# Interface mutations in a nanobody designed against acylphosphatase

## Starting design

The starting design was a 115-residue nanobody (VHH) modelled against a helix and the neighbouring β-strands of acylphosphatase. All structures and effects reported here were predicted computationally and, though plausible, remain untested.

Target sequence: MSDRTRAHVYVTGRVQGVFFRATTRDTAREEGADGWVKNLDDGRVEAVFEGPSAVVEAMVEFCHEGSPQARVEDVEVTEEDPEGIEGFEIRR

Starting nanobody: QVQLVESGGALVQPGGSLRLSCAASGFTVSEYYMRWYRQAPGKEREWVAGMIGRHSLTSYEDSVKGRFTISRDDARNTVYLQMNSLKPEDTAVYYCNVWVDGNYWGQGTQVTVSS

In silico complex, binder last:
């Protein structure tokens, strides 16, 4: 409870059509992060990660690298108050 | 107005240590995602480390994990990059970066690791 954090992330670059969302979901589930990931109409990927600080840190690190075929140019992060999301899903 | 000023770059021998500073003005460093990037000659600028929020969430590029530490001093509105076990491959201009209402960069500080 007291160590639960939430990061809201926007990823810019060659990040759509390269399995970024699927890789994010798999990584989040492995790390134990709650939240979601989706493609935006402007070509960015948007994600939210909730969980213990170490888990959220790992997911932000992942976003800087992305999936094997991705080319990440920028990652913007905002800290938010946790909303109690359970599980990690791709949103459409 | 947002400004970032890096300092602390120097010539050091392999295995040495340096601490870089990024003095910030025009915003509060603890409210934003503060980042360090570096650019080696002939290469694209690459992300090195980042820190966000009141929980001081930190993230590192794989090649610097365990050797570099990002930290901050909220009273001085300054972000640091402690670099230990320096290697020739760490030679680069190091930049501090933040997005506030646009993308802002400092002027950079040169780190050279050479015998």
């Amino acid at each position: 409870m007291s160590d639960r954090t939430r990061a809201h992330v926007y990823v810019t670059g060659r990040v759509q059509g390269v399995f970024f969302r699927a890789t994010t979901r798999d990584t989040a589930r492995e790390e134990g992060a709650d939240g979601w990931v989706k493609n935006l109409d402007d070509g960015r990927v948007e994600a939210v990660f909730e969980g213990p600080s170490a888990v959220v840190e790992a997911m932000v690190e992942f976003c800087h690298e992305g999936s094997p075929q991705a080319r990440v140019e920028d990652v913007e992060v905002t800290e938010e108050d946790p909303e109690g999301i359970e599980g990690f899903e791709i949103r459409r | 107005q947002v400004q970032l000023v890096e300092s602390g770059g120097a010539l050091v021998q392999p295995g040495g240590s340096l601490r870089l500073s990024c003095a910030a003005s025009g915003f509060t460093v603890s409210e934003y995602y503060m980042r360090w990037y570096r650019q080696a000659p002939g290469k694209e600028r690459e992300w090195v480390a980042g820190m966000i929020g009141r929980h001081s969430l930190t993230s590192y590029e794989d090649s610097v994990k365990g050797r570099f530490t990002i930290s901050r001093d909220d009273a001085r509105n300054t972000v640091y990059l402690q670099m230990n076990s320096l290697k020739p491959e760490d030679t680069a201009v190091y930049y501090c970066n933040v997005w506030v209402d646009g993308n802002y960069w400092g002027q950079g500080t040169q780190v050279t690791v050479s015998s």

Residues are numbered sequentially along each chain, not by an antibody scheme.

In the nanobody's CDR1, Tyr33 hydrogen-bonded to target His64 and packed against Val75 and Val77, while Arg35 formed salt bridges with target Asp74 and Glu76. CDR2 lay across target Thr5, Ser53, Glu57, Glu61, Val77 and Glu79. Framework residues Trp47, Tyr60 and Lys65 met target Glu61, and Trp99 in CDR3 rested on target Glu76.

All mutations were in the nanobody. Each mutant was made from and compared with the reference, the best design up to that point.

## Gly53Ala and His55Gln

Gly53Ala with His55Gln caused a large predicted loss of affinity. His55 had packed against target Thr5 and Glu79 and hydrogen-bonded to the latter, which Gly53 only grazed. The mutant could not be placed reliably on the target, and the two effects could not be separated.

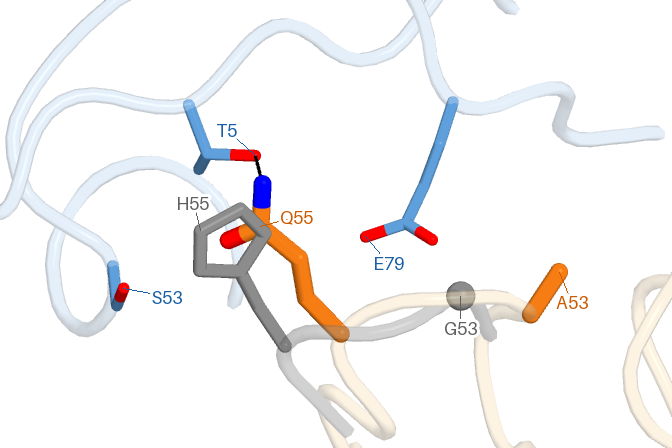
Gly53Ala and His55Gln near target Thr5, Ser53 and Glu79, with old side chains in gray, new ones in orange and target residues in blue. These views use one predicted model apiece and draw its polar contacts as dashes; the text goes by what most predictions agree on, which may be fewer bonds.

## Gly53Asn

With Gly53Asn alone, predicted affinity was much lower. Asparagine made no more contact with target Glu79 than glycine had. Nanobody Ile52 gained packing on target Val60, but Ser59 lost its hydrogen bond to the backbone of target Glu57. CDR2 may have needed glycine's small size or conformational freedom here.

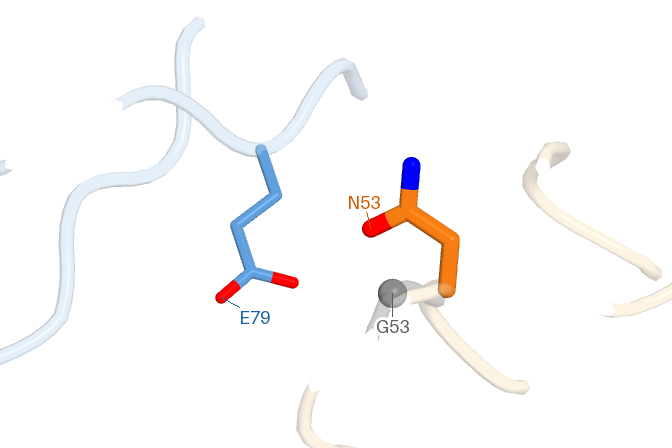
Gly53Asn beside target Glu79.

## Ser59Arg and Trp99Tyr

Pairing Ser59Arg with Trp99Tyr gave a large predicted loss, and no dependable binding mode emerged. Ser59 had sat against the target helix, bonding to the Glu57 backbone and touching Glu61, and Trp99 had covered target Glu76. Arginine may have been too long despite the favourable charge nearby, although the tyrosine could also have contributed.

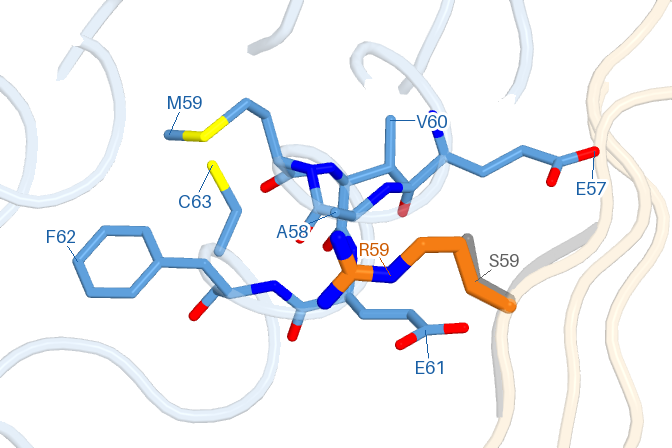
Ser59Arg overlaid on the reference pose, with target residues Glu57 to Cys63.

## Ile52Val and Ser59Ala

The Ile52Val and Ser59Ala mutant had far lower predicted affinity and an uncertain orientation. Valine shortened the side chain that had packed on target Val77, and alanine removed the hydroxyl available to bond with the backbone of target Glu57. Either could have been responsible.

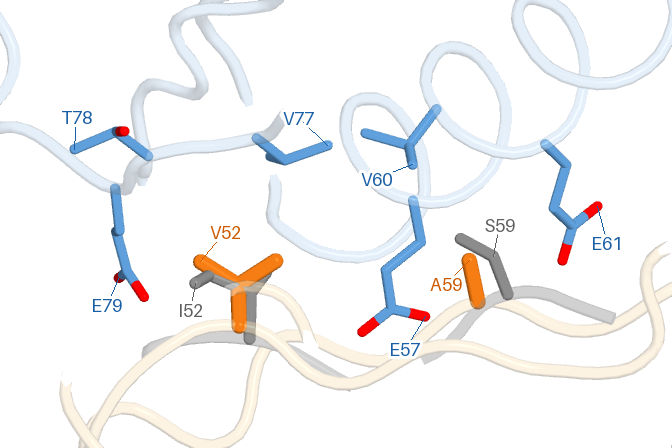
Ile52Val and Ser59Ala near target Glu57, Glu61 and Val77.

## Leu57Tyr

Leu57Tyr sharply lowered predicted affinity. Leucine had fitted against Ser53 and Glu57 on the target helix, whereas the mutant yielded no trustworthy complex. A rigid aromatic ring may have suited this space less well than a branched aliphatic chain.

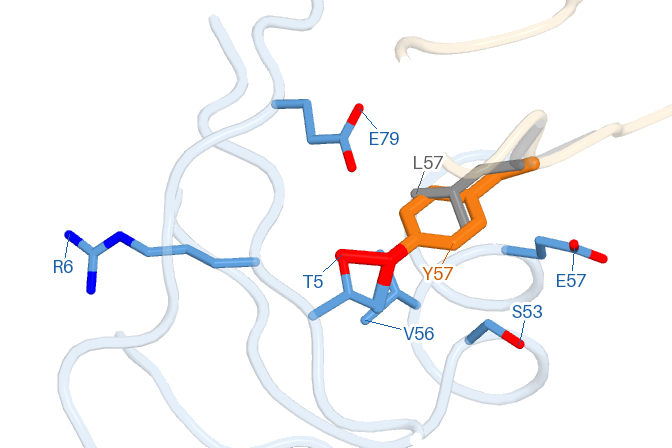
Leu57Tyr near target Thr5, Ser53, Val56 and Glu57.

## Asn103His

Asn103His produced a predicted gain in affinity and became the reference. The CDR3 asparagine had made no persistent contact with the target, but histidine hydrogen-bonded to target Asp74. Its longer reach probably brought a donor within range of the carboxylate.

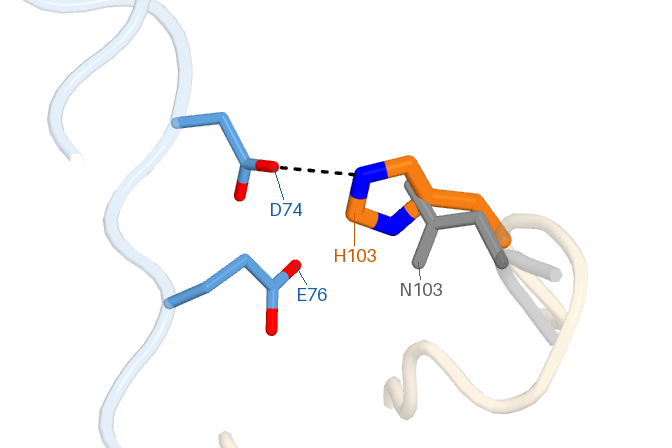
Asn103His beside target Asp74 and Glu76.

## Trp99Asn

Predicted affinity was higher with Trp99Asn, which joined His103 in the reference. Tryptophan had only packed against target Glu76; asparagine kept that contact and added a hydrogen bond. A small amide plausibly suited the charged residue better than a large, mostly nonpolar ring.

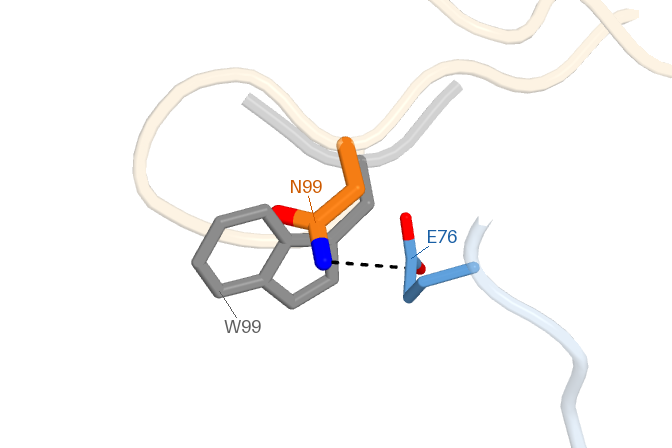
Trp99Asn beside target Glu76.

## Tyr33Met and Gly53Tyr

A large predicted loss followed Tyr33Met with Gly53Tyr, and the complex was poorly defined. In the reference, Tyr33 hydrogen-bonded to target His64 and packed against it and Val75, Glu76 and Val77. Methionine lacked both ring and hydroxyl, while the new tyrosine added bulk where even asparagine had been unfavourable.

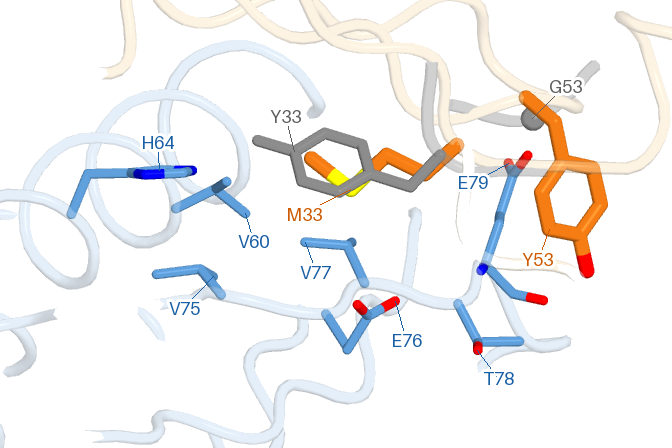
Tyr33Met and Gly53Tyr overlaid on the reference pose, near target His64, Val75, Val77 and Glu79.

## Ile52Val and Thr58Lys

Ile52Val combined with Thr58Lys raised predicted affinity, and both were carried forward. Valine still packed on target Val77, lysine kept the backbone hydrogen bond to target Glu57, and nanobody Leu57 gained contact with target Glu79. A subtle repacking or the added positive charge near an acidic surface may have helped, but neither mutation was tested alone. Valine's acceptance here suggested that Ser59Ala had caused the earlier loss, although the background differed.

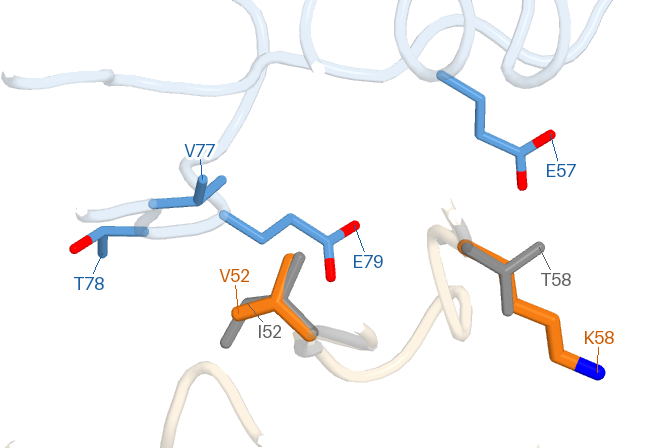
Ile52Val and Thr58Lys near target Glu57, Val77 and Glu79.

## Tyr33Leu

Tyr33Leu left predicted affinity far below that of the reference. Leucine still touched target Glu76 and Val77 but no longer reached His64 or Val75. In CDR2, Leu57 lost target Glu79, and Ser59 lost both target Val60 and its bond to the Glu57 backbone. The tyrosine therefore seemed to help seat the wider interface.

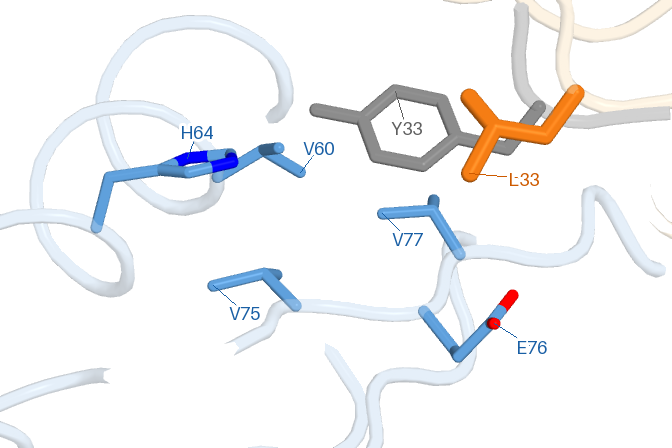
Tyr33Leu near target His64, Val75, Glu76 and Val77.

## Tyr33Lys and Ser59Arg

Together, Tyr33Lys and Ser59Arg brought a large predicted loss, with no credible placement on the target. They replaced the ring spanning target His64 and Val77 and the small serine fitted against target Glu57, Val60 and Glu61. Charge complementarity with the acidic site apparently could not substitute for those close contacts.

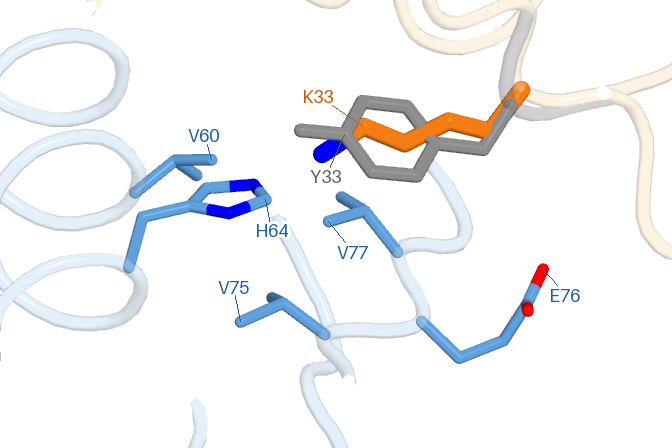
Tyr33Lys overlaid on the reference pose, near target Val60, His64, Val75 and Val77.

## Gly53Tyr and Leu57Ala

For Gly53Tyr with Leu57Ala, predicted affinity was much lower and the binding mode unresolved. Alanine removed most of a side chain that packed against target Thr5, Ser53, Glu57 and Glu79. Since the glycine beside Glu79 was also replaced, the cost of shortening leucine remained unknown.

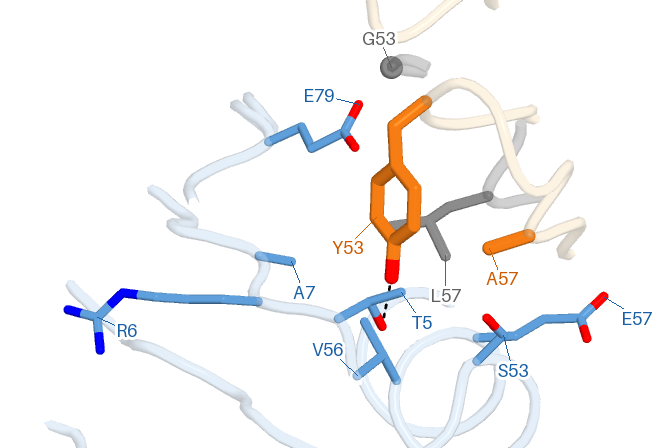
Gly53Tyr and Leu57Ala near target Thr5, Ser53, Glu57 and Glu79.

## Leu57Tyr and Lys58His

Leu57Tyr with Lys58His resulted in a large predicted loss. Tyrosine hydrogen-bonded to target Thr5 and the Arg6 backbone and reached Ala7 and Val56, but gave up leucine's contact with Ser53. His58 retained the backbone bond to target Glu57, though it lacked lysine's full charge. Nanobody Ser59 lost its hydrogen bond and its packing on target Val60, so the ring may have made its new contacts at the expense of the loop's fit.

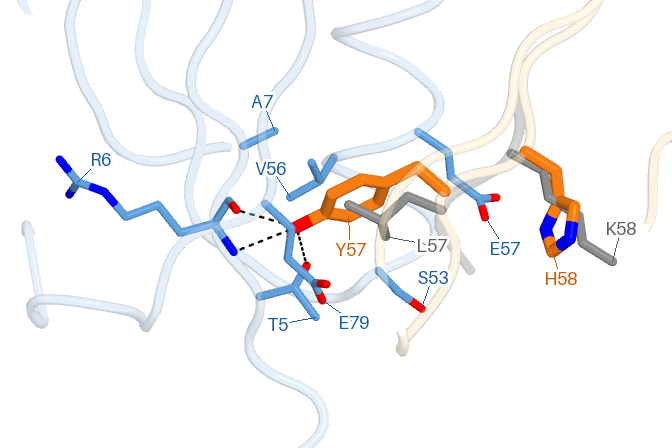
Leu57Tyr and Lys58His near target Thr5, Arg6, Ala7, Val56 and Glu57.

## Tyr33Phe

Tyr33Phe lowered predicted affinity, though less severely than leucine had. The ring still packed on target His64, Glu76 and Val77, but the His64 hydrogen bond and Val75 contact disappeared. Nanobody Ser59 again lost its hold on target Glu57 and Val60. Both ring and hydroxyl thus appeared to contribute.

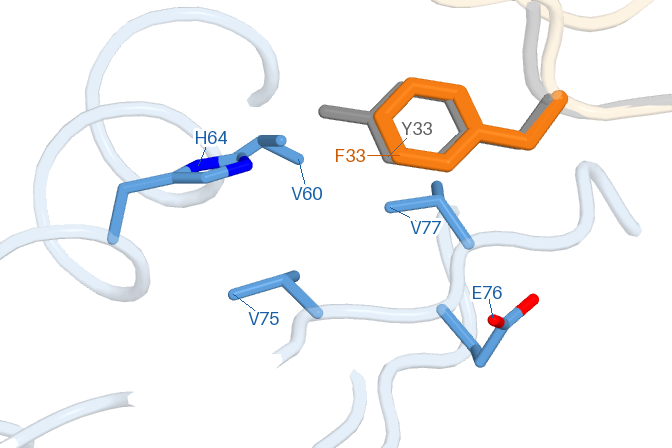
Tyr33Phe near target His64, Val75, Glu76 and Val77.

## Arg35Tyr

Predicted affinity was far lower with Arg35Tyr. Tyrosine bonded to the backbone of target Val75, as arginine had, but a neutral hydrogen bond to Asp74 replaced the salt bridges with Asp74 and Glu76. Nanobody Tyr33 also lost target Val75 and Glu76, and Leu57 lost target Glu79. The paired carboxylates probably favoured a positive partner able to span both.

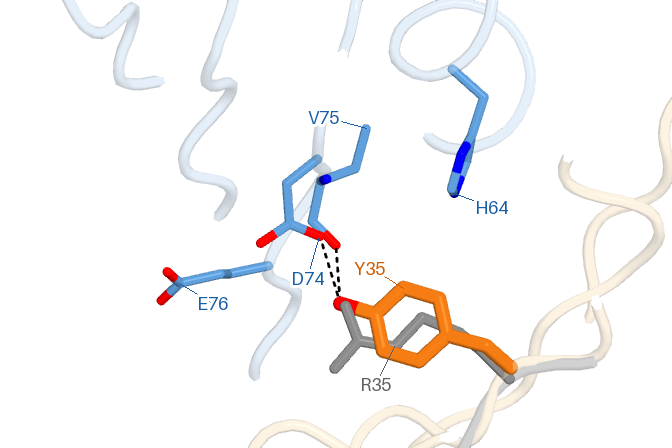
Arg35Tyr near target Asp74, Val75 and Glu76.

## Tyr33Phe and Arg54Ile

Tyr33Phe with Arg54Ile gave a predicted loss. Phenylalanine packed only on target Glu76 and Val77, and nanobody Ser59 lost its bond to the target Glu57 backbone. Ile54 preserved arginine's hydrogen bond to target Glu79, which was made through the main chain. The outcome resembled that of Tyr33Phe alone, suggesting a smaller role for the side chain at position 54.

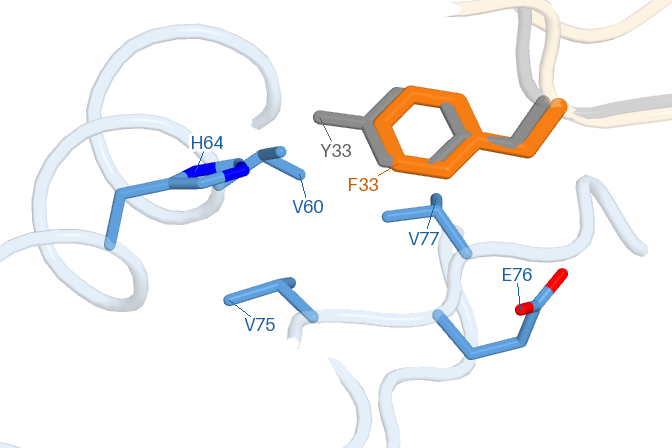
Tyr33Phe near target Val60, His64, Glu76 and Val77.

## Leu57His

Leu57His led to a large predicted loss, and the model found no convincing arrangement of the two proteins. Leucine had packed between target Thr5, Ser53, Glu57 and Glu79. Like tyrosine, the flat and more polar histidine may have been a poor match for that space.

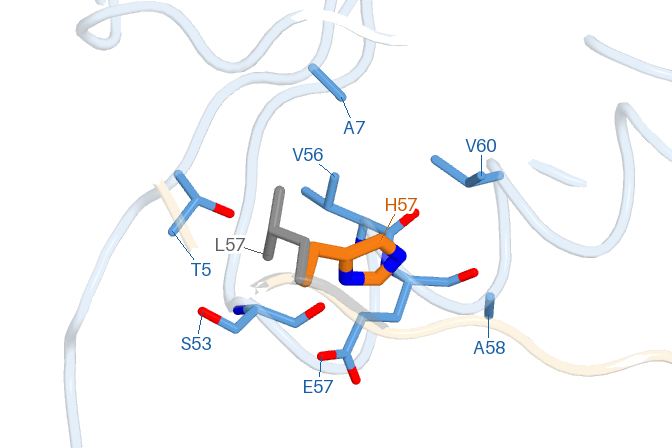
Leu57His overlaid on the reference pose, near target Thr5, Ser53, Val56 and Glu57.

## Final design

The best design carried Ile52Val, Thr58Lys, Trp99Asn and Asn103His. Its interface was modelled with confidence, and its predicted affinity was much higher than that of the starting design.

Final nanobody: QVQLVESGGALVQPGGSLRLSCAASGFTVSEYYMRWYRQAPGKEREWVAGMVGRHSLKSYEDSVKGRFTISRDDARNTVYLQMNSLKPEDTAVYYCNVNVDGHYWGQGTQVTVSS

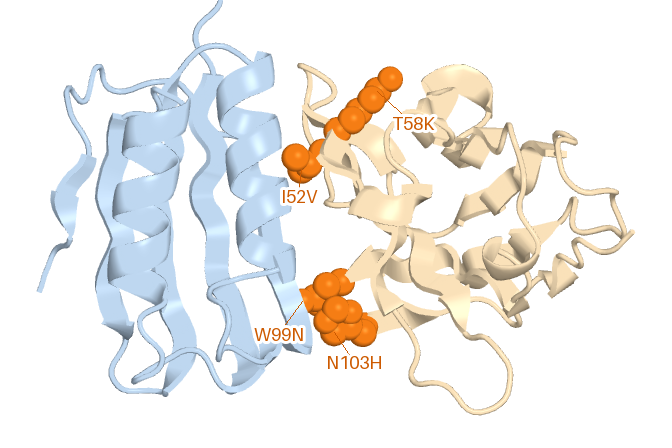
The final complex, with the target in pale blue, the nanobody in pale orange and the mutated side chains as orange spheres.

## What the target wants from a binder

At the target's acidic Asp74 and Glu76, the predictions favoured arginine at nanobody position 35, supported by compact hydrogen-bond donors, Asn99 and His103. Across target His64, Val75 and Val77, they favoured tyrosine at position 33, with both its ring and its hydroxyl.

In CDR2, the preferred arrangement had aliphatic Val52 on target Val77, glycine at 53, Leu57 between helix and strands, and the small Ser59 bonded to the helix backbone. Lys58 was favourable together with Val52. His55 engaged target Glu79, and framework Trp47, Tyr60 and Lys65 held target Glu61, although none of these four was tested individually.

The predictions argued against adding a side chain at nanobody position 53, placing a ring at 57, replacing Tyr33 or removing the charge at 35. Every mutant that changed Ser59 also fared poorly, always alongside a second mutation. Extra contacts were best added without disturbing the fit of CDR2 against the target helix.